Mutations in a minibinder designed against a Micrococcales SH3 domain-containing protein

The target is the histone acetyltransferase Rv0428c-like SH3 domain-containing protein from Micrococcales, and the sequence used may be one domain of it.

Target sequence: MAREWLTDVPVGTRVVVRYLIEGGERATDALGELTGRDEEHLVVDTRRAGPVRIALAGVVAAKPVPPAPPPRRRRP

Starting binder sequence: HLNLSARERAIRRAINFIMLQFAIVLEEMGEFDERLADKAERIAARLYRERPGEEFTVEDIVREVLKNLPKDDPDYEKFEEILRYLQ

Backbone model:
Amino acid sequence: MAREWLTDVPVGTRVVVRYLIEGGERATDALGELTGRDEEHLVVDTRRAGPVRIALAGVVAAKPVPPAPPPRRRRP
Amino acid sequence: HLNLSARERAIRRAINFIMLQFAIVLEEMGEFDERLADKAERIAARLYRERPGEEFTVEDIVREVLKNLPKDDPDYEKFEEILRYLQ
Repeated sequence: MAREWLTDVPVGTRVVVRYLIEGGERATDALGELTGRDEEHLVVDTRRAGPVRIALAGVVAAKPVPPAPPPRRRRP
Repeated sequence: HLNLSARERAIRRAINFIMLQFAIVLEEMGEFDERLADKAERIAARLYRERPGEEFTVEDIVREVLKNLPKDDPDYEKFEEILRYLQ
């Protein structure tokens, strides 16, 4: 499902990936550009933490995200 | 005894999906913070378990967080800011 989509998405696509950490006890999210992928891992280049290497086996959800939007009008 | 396996998997899928949406919202605001995500996830999990089959938006989750978070919690104002962003 989510892992199958990730094997086909082009490097350079902006993605959000939810994956297991701490031995499967917690999940967290990485959002950014997919900069690397192989049969076991992917790399998402995030604004907050830079490149994050994620084991595909630990991914529980993922989707593409449109390119970062221009600054939105804020409502006071 | 109840067959919880299929129900639990569906609830976890719903939680994981809404949390992807929440992460996108926080990124748009430049506010990503695991603490905020953890608080939102706990509320989302409760909502999906209490109201199985119901659909929720990120705005719904944030409104529910604000109902349950003490007003003196250091994250209260951040969740108010998120709600304003979504409106």

All structures and binding outcomes described here are computed predictions, and none has been measured in an assay.

The first mutant has glutamate in place of the binder's Asp38, which is predicted to leave it about as potent at binding the target. Asp38, in helix 2, forms a salt bridge with the target's Arg26. Glutamate carries the same charge on a side chain one carbon longer and keeps the bridge, suggesting that the flexible arginine accommodates either length. The starting design is retained.

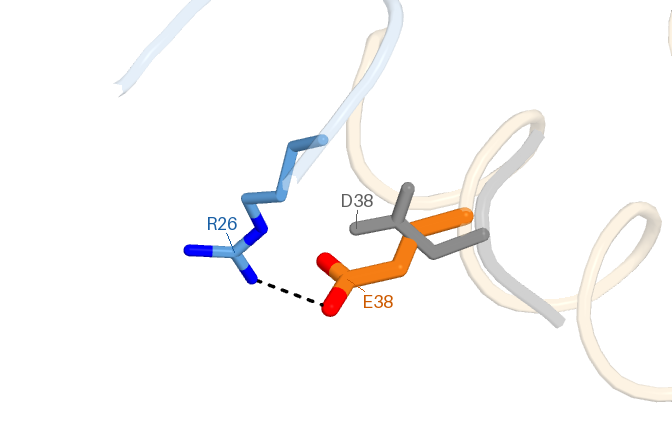
Glutamate in place of Asp38 beside the target's Arg26, with the old side chain gray, the new one orange and target residues blue. These views use one predicted model apiece and draw its polar contacts as dashes; the description keeps to bonds found in a majority of the models.

Benchmarked against the starting design, a mutant with phenylalanine in place of the binder's Tyr76 ranks higher for predicted binding. The mutation removes a hydroxyl from an aromatic ring in helix 4. Neither residue makes a lasting contact with the target, so the interface does not explain the gain, though an effect on the binder's own packing is possible. This becomes the best design so far.

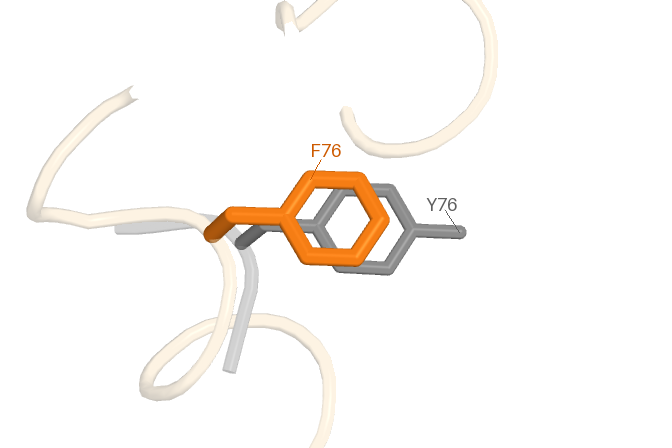
Phenylalanine in place of Tyr76, with no target residue near enough to be drawn.

With methionine in place of its Gln87, the design is expected to be an inferior binder. This exchanges a polar amide for a hydrophobic side chain at the C-terminus. Neither engages the target consistently, and the contacts leave the loss unexplained. Gln87 stays.

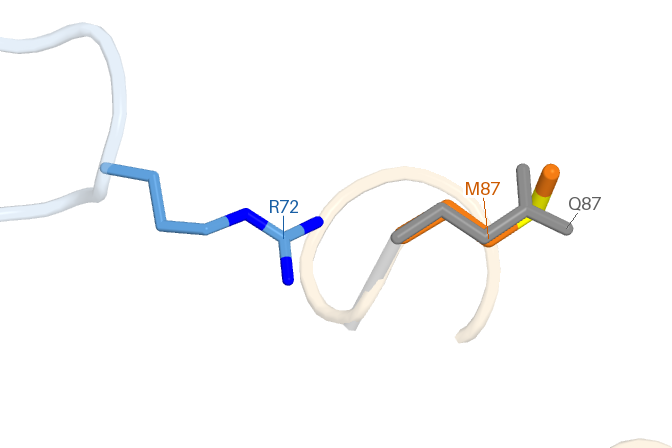
Methionine in place of Gln87, shown with the target's Arg72.

Combining tryptophan in place of the binder's Met19, serine in place of Glu27 and tyrosine in place of Phe32 renders it far less potent in the prediction. Before mutation, Met19 in helix 1 rests against the target's Arg18, and Glu27 in the same helix pairs with the target's Arg14 and Arg47 while touching its Leu31. Phe32, in the following loop, lies against the target's Arg48 and makes a backbone hydrogen bond to it. The mutant cannot be placed reliably on the target. Lost charge at position 27 or added bulk at the other sites could be responsible, and all three mutations are discarded.

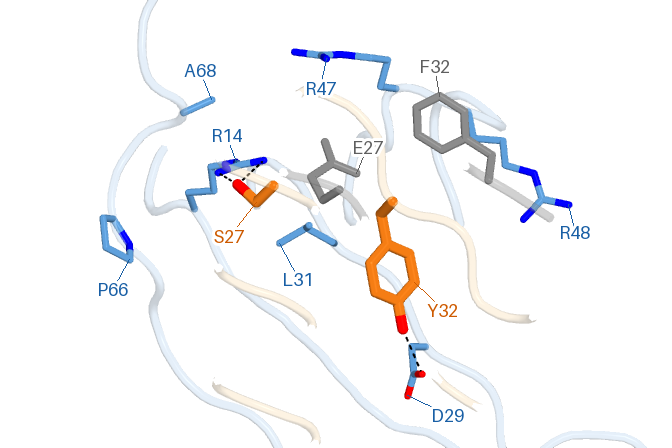
Serine in place of Glu27 and tyrosine in place of Phe32, near the target's Arg14, Asp29, Leu31, Arg47 and Arg48.

Compared with the best design so far, a binder with alanine in place of Ile15, aspartate in place of Glu34 and arginine in place of Lys67 ranks higher for computed binding. Positions 15 in helix 1 and 67 in helix 3 have no persistent target contact before or after. In helix 2, Asp34 preserves the hydrogen bond that Glu34 made to the target's Thr28. The shorter acid might hold that bond with less freedom of movement, but the contacts show no clear cause and no mutation can be credited alone. All three are carried forward.

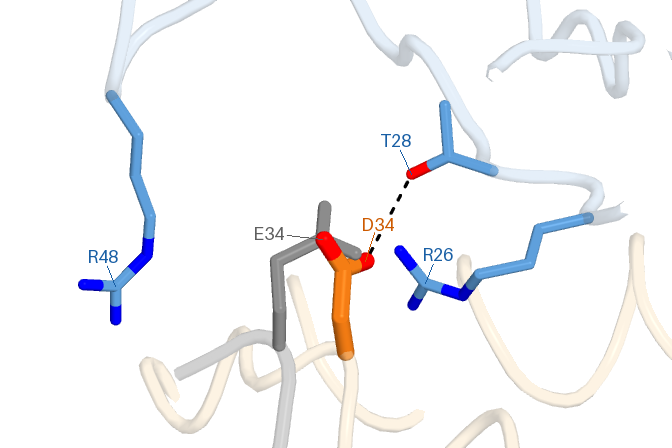
Aspartate in place of Glu34, with the target's Arg26, Thr28 and Arg48.

With aspartate in place of its Glu27, the design is predicted to be a roughly equivalent binder. In the best design so far, Glu27 touches the target's Leu31 and holds its Arg47 through a salt bridge and a backbone hydrogen bond. Asp27 keeps these and adds a bridge to the target's Arg14. Either acid appears to suit this basic patch, and the extra pairing brings no evident benefit. Glu27 is kept.

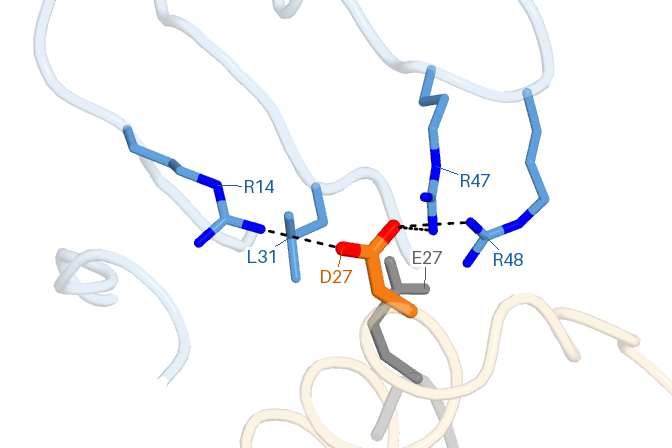
Aspartate in place of Glu27, among the target's Arg14, Leu31, Arg47 and Arg48.

Glutamate in place of the binder's Asp38, now tried in the improved background, makes it neither more nor less potent in the prediction. The salt bridge to the target's Arg26 again survives, supporting the inference that side-chain length matters little here. Asp38 remains.

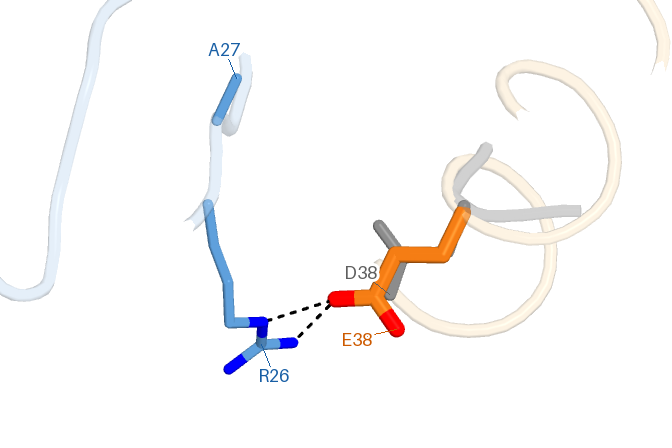
Glutamate in place of Asp38, next to the target's Arg26 and Ala27.

Set against the best design so far, a binder with asparagine in place of Ala23 and tyrosine in place of Phe32 ranks far lower for predicted binding. Ala23, in helix 1, sits against the target's Asp29, and asparagine adds a hydrogen bond to that residue. Tyr32 stays against the target's Arg48 and gains a hydrogen bond to its Thr28. Thus the loss comes despite new polar contacts. The larger groups may crowd the interface, or give up more in hydration than their bonds repay. Their effects cannot be separated, and neither is adopted.

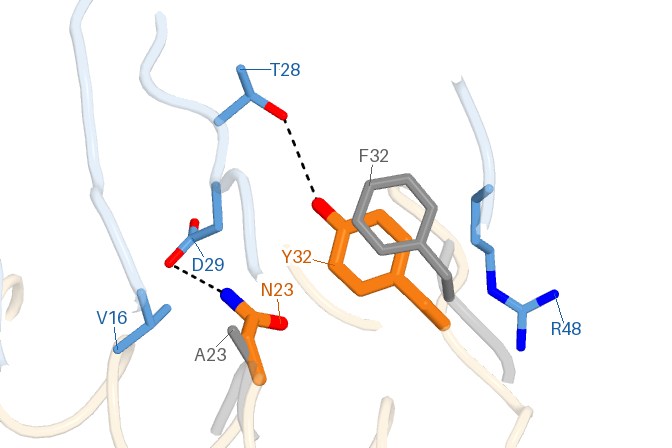
Asparagine in place of Ala23 and tyrosine in place of Phe32, with the target's Val16, Thr28, Asp29 and Arg48.

With methionine in place of Leu20 and aspartate in place of Glu41, the design is modelled as an inferior binder. Its Leu20, in helix 1, nestles among the target's strand residues Val16, Arg18, Ala61, Ala62 and Lys63. Met20 keeps this setting but loses touch with Arg18, while Asp41 in helix 2 maintains the salt bridge that Glu41 made to that arginine. Elsewhere, the binder's Phe32 reaches the target's Asp29, and the binder's Arg12 comes close to the like-charged Arg18. Poorer packing or charge repulsion could contribute, and the pair is dropped.

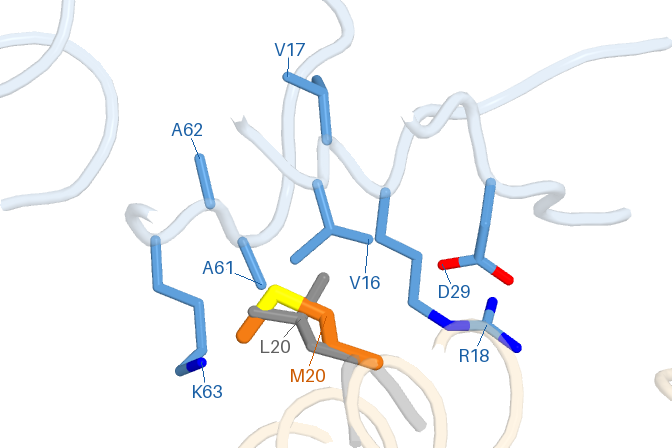
Methionine in place of Leu20, surrounded by target residues including Val16, Arg18, Ala61, Ala62 and Lys63.

Aspartate in place of the binder's Asn16, together with isoleucine in place of Leu20, is predicted to render it far less potent. Asn16, in helix 1, hydrogen-bonds to the target's Arg18 and lies against both that residue and Val60. Asp16 keeps the packing and turns the bond into a salt bridge. Ile20 meets the same partners as leucine, and the binder's Phe32 again reaches the target's Asp29. These contacts do not account for the loss. Isoleucine, which branches nearer the backbone, may fit less well, or a charge at position 16 may be costly to bury. Neither mutation is kept.

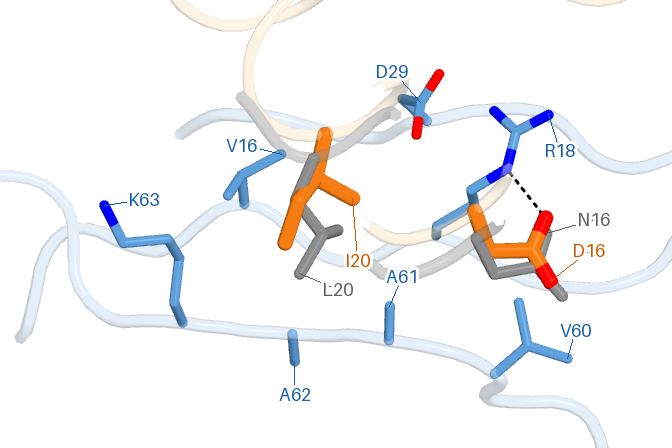
Aspartate in place of Asn16 and isoleucine in place of Leu20, near the target's Val16, Arg18 and Val60 to Lys63.

Measured against the best design so far, a binder with only methionine in place of Leu20 ranks far lower for predicted binding. Here Met20 touches all of leucine's target partners, including Arg18, so losing that contact is not needed for methionine to do harm. The likely difference is shape, with compact, branched leucine fitting this patch better than a flexible, unbranched chain. The contacts do not reveal why the earlier mutant that also carried Asp41 suffers less. Leu20 stays.

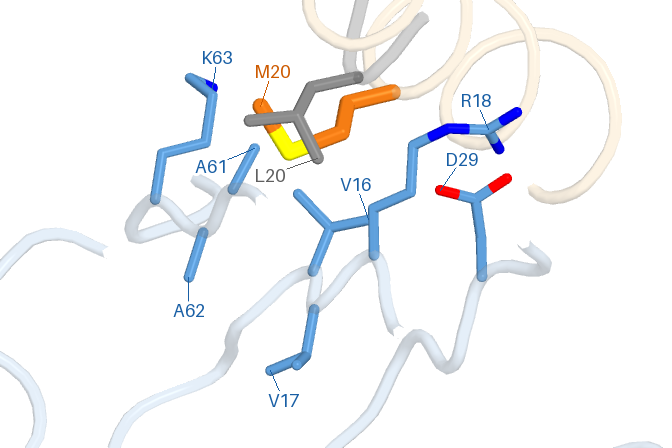
Methionine alone in place of Leu20, with the target's Val16 to Arg18 and Ala61 to Lys63.

With lysine in place of its Gln21, the design is expected to be an approximately equivalent binder. Gln21, in helix 1, hydrogen-bonds to the target's Lys63. Lysine cannot accept that bond and makes no regular target contact, which suggests that the bond contributes little. The mutation is not adopted.

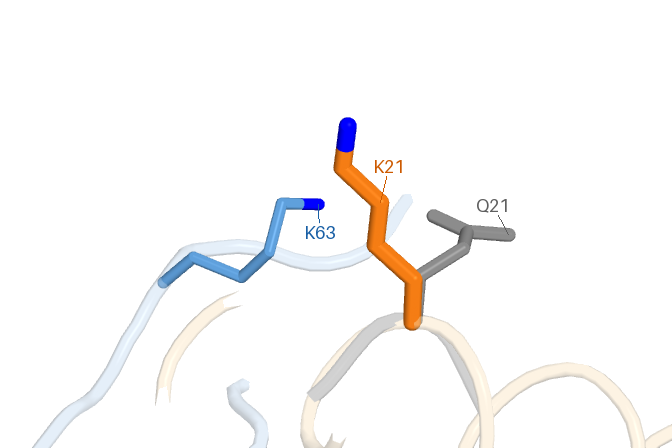
Lysine in place of Gln21, near the target's Lys63.

Introducing lysine in place of the binder's Ala23, glutamine in place of Asp38 and tryptophan in place of Glu41 makes it far less potent by prediction. No dependable bound arrangement emerges. The mutations remove the acids that paired with the target's Arg26 and Arg18, and put a long side chain where alanine met the target's Asp29. Lysine could in principle pair with that aspartate, but crowding or the lost bridges may outweigh any attraction. The set is rejected without a single cause being identified.

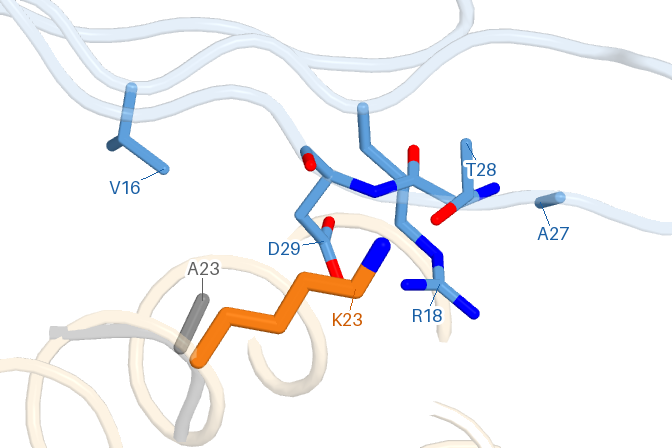
Lysine in place of Ala23, laid onto the earlier design's pose near the target's Val16, Arg18, Thr28 and Asp29.

Relative to the best design so far, a binder with glutamine in place of Asn16 and aspartate in place of Glu41 ranks lower for computed binding. Gln16 still hydrogen-bonds to the target's Arg18 and touches its Val60, but no longer nestles against the arginine. Asp41 retains its bridge to Arg18, and the binder's Phe17 gains contact with the target's Lys63. Lengthening one partner of Arg18 while shortening another may loosen the fit around it, although either change could dominate. Both are set aside.

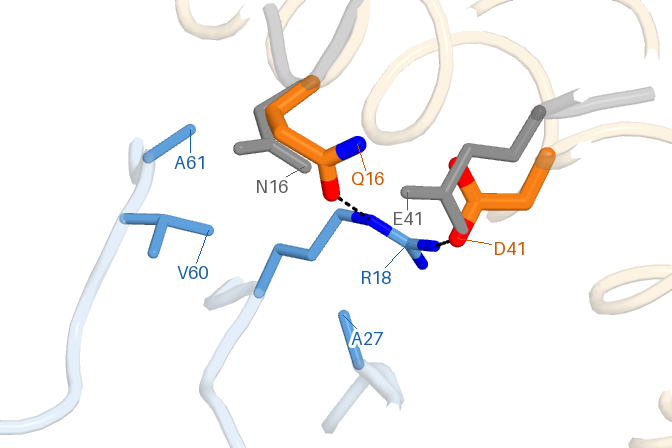
Glutamine in place of Asn16 and aspartate in place of Glu41, with the target's Arg18, Ala27, Val60 and Ala61.

With arginine in place of Glu27, aspartate in place of Glu31 and alanine in place of Glu41, the design is predicted to be a far inferior binder. Its position on the target becomes uncertain. The binder's Glu31, in a loop, had no stable target contact, whereas Glu27 and Glu41 paired with the target's Arg47 and Arg18. Reversing one charge and removing the other plausibly works against this arginine-rich surface, though the individual costs are unknown. None is carried forward.

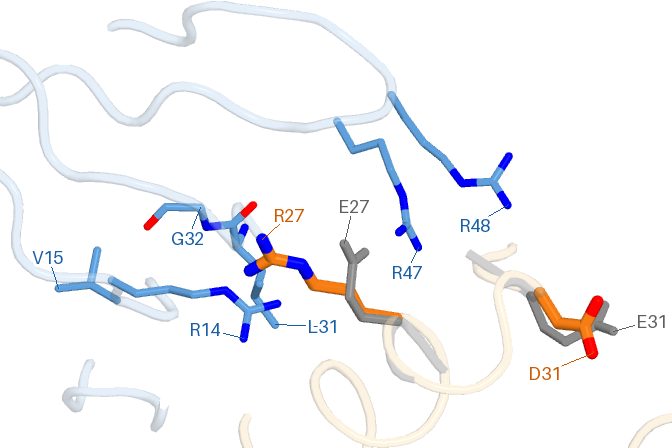
Arginine in place of Glu27 and aspartate in place of Glu31, laid onto the earlier design's pose by the target's Arg14, Leu31, Arg47 and Arg48.

Asparagine in place of the binder's Gln21, combined with methionine in place of Phe32, is predicted to render it more potent. Asn21 preserves the hydrogen bond to the target's Lys63 with a shorter side chain. Met32 lies against the target's Arg48, as phenylalanine did, and also against its Asp29. A flexible chain may settle between these residues more easily than a rigid ring. However, Phe32 also reached Asp29 in mutants that fared worse, and neither mutation is tested alone. Together they give the new best design so far.

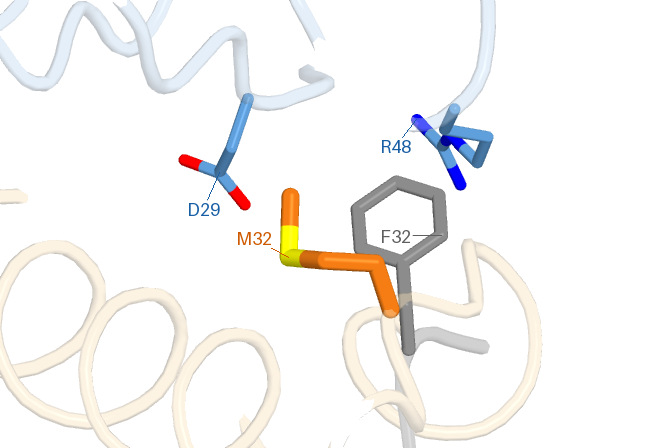
Methionine in place of Phe32, beside the target's Asp29 and Arg48.

Benchmarked against that design, a binder with alanine in place of Leu20 and glutamate in place of Asp33 ranks far lower for predicted binding. No trustworthy placement on the target is obtained. The binder's Asp33, in a loop, only grazed the target's Arg48, while Leu20 filled the patch around the target's Val16, Ala61 and Ala62. Removing most of the leucine side chain is the likelier cause, given the result with methionine alone, but Glu33 may contribute. Both mutations are discarded.

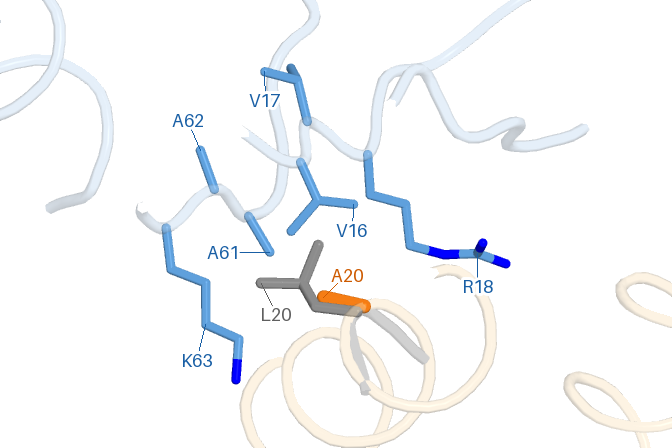
Alanine in place of Leu20, laid onto the earlier design's pose with the target's Val16 to Arg18 and Ala61 to Lys63.

The best design overall carries Ala15, Asn21, Met32, Asp34, Arg67 and Phe76. It ranks far above the starting design for predicted binding, and its interface is modelled with confidence.

Final binder sequence: HLNLSARERAIRRAANFIMLNFAIVLEEMGEMDDRLADKAERIAARLYRERPGEEFTVEDIVREVLRNLPKDDPDFEKFEEILRYLQ

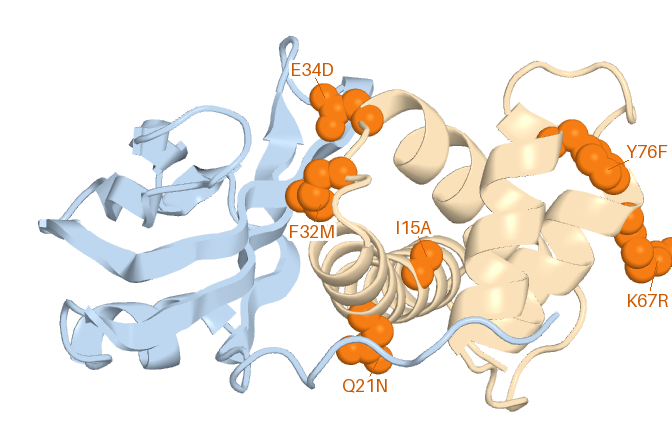
The final complex, with the target pale blue, the binder pale orange and the side chains that differ from the start as orange spheres.

The predictions favor a binder whose first helix lays closely fitting hydrophobic side chains across the target's strands. Leucine at position 20 is the best-supported requirement, since every mutant replacing it fares worse, including methionine alone. Beside it, the binder's Ile24 covers the target's Val16, Leu31 and Val65, and Glu28 meets the target's Pro69, though neither position is varied. The target's Arg18 is held by the binder's Asn16, Met19 and Glu41, and its Asp29 by the small Ala23. These residues are best retained, with the caveat that they are changed only in combinations.

Around this core, the predictions favor acids facing the target's arginines. Aspartate and glutamate serve about equally at binder position 38, opposite the target's Arg26, and at position 27, near its Arg47, although Glu27 retains only its contact with the target's Leu31 in the final model. The binder's Asp34 links the target's Thr28 and Arg48. Methionine suits binder position 32 when accompanied by Asn21, and position 21 appears fairly tolerant. The predictions disfavor reshaping Leu20, and also the combinations that enlarge Ala23, put tyrosine at position 32 or strip away interface acids. An added hydrogen bond or salt bridge does not by itself improve predicted binding, while a change away from the interface, such as Phe76, can.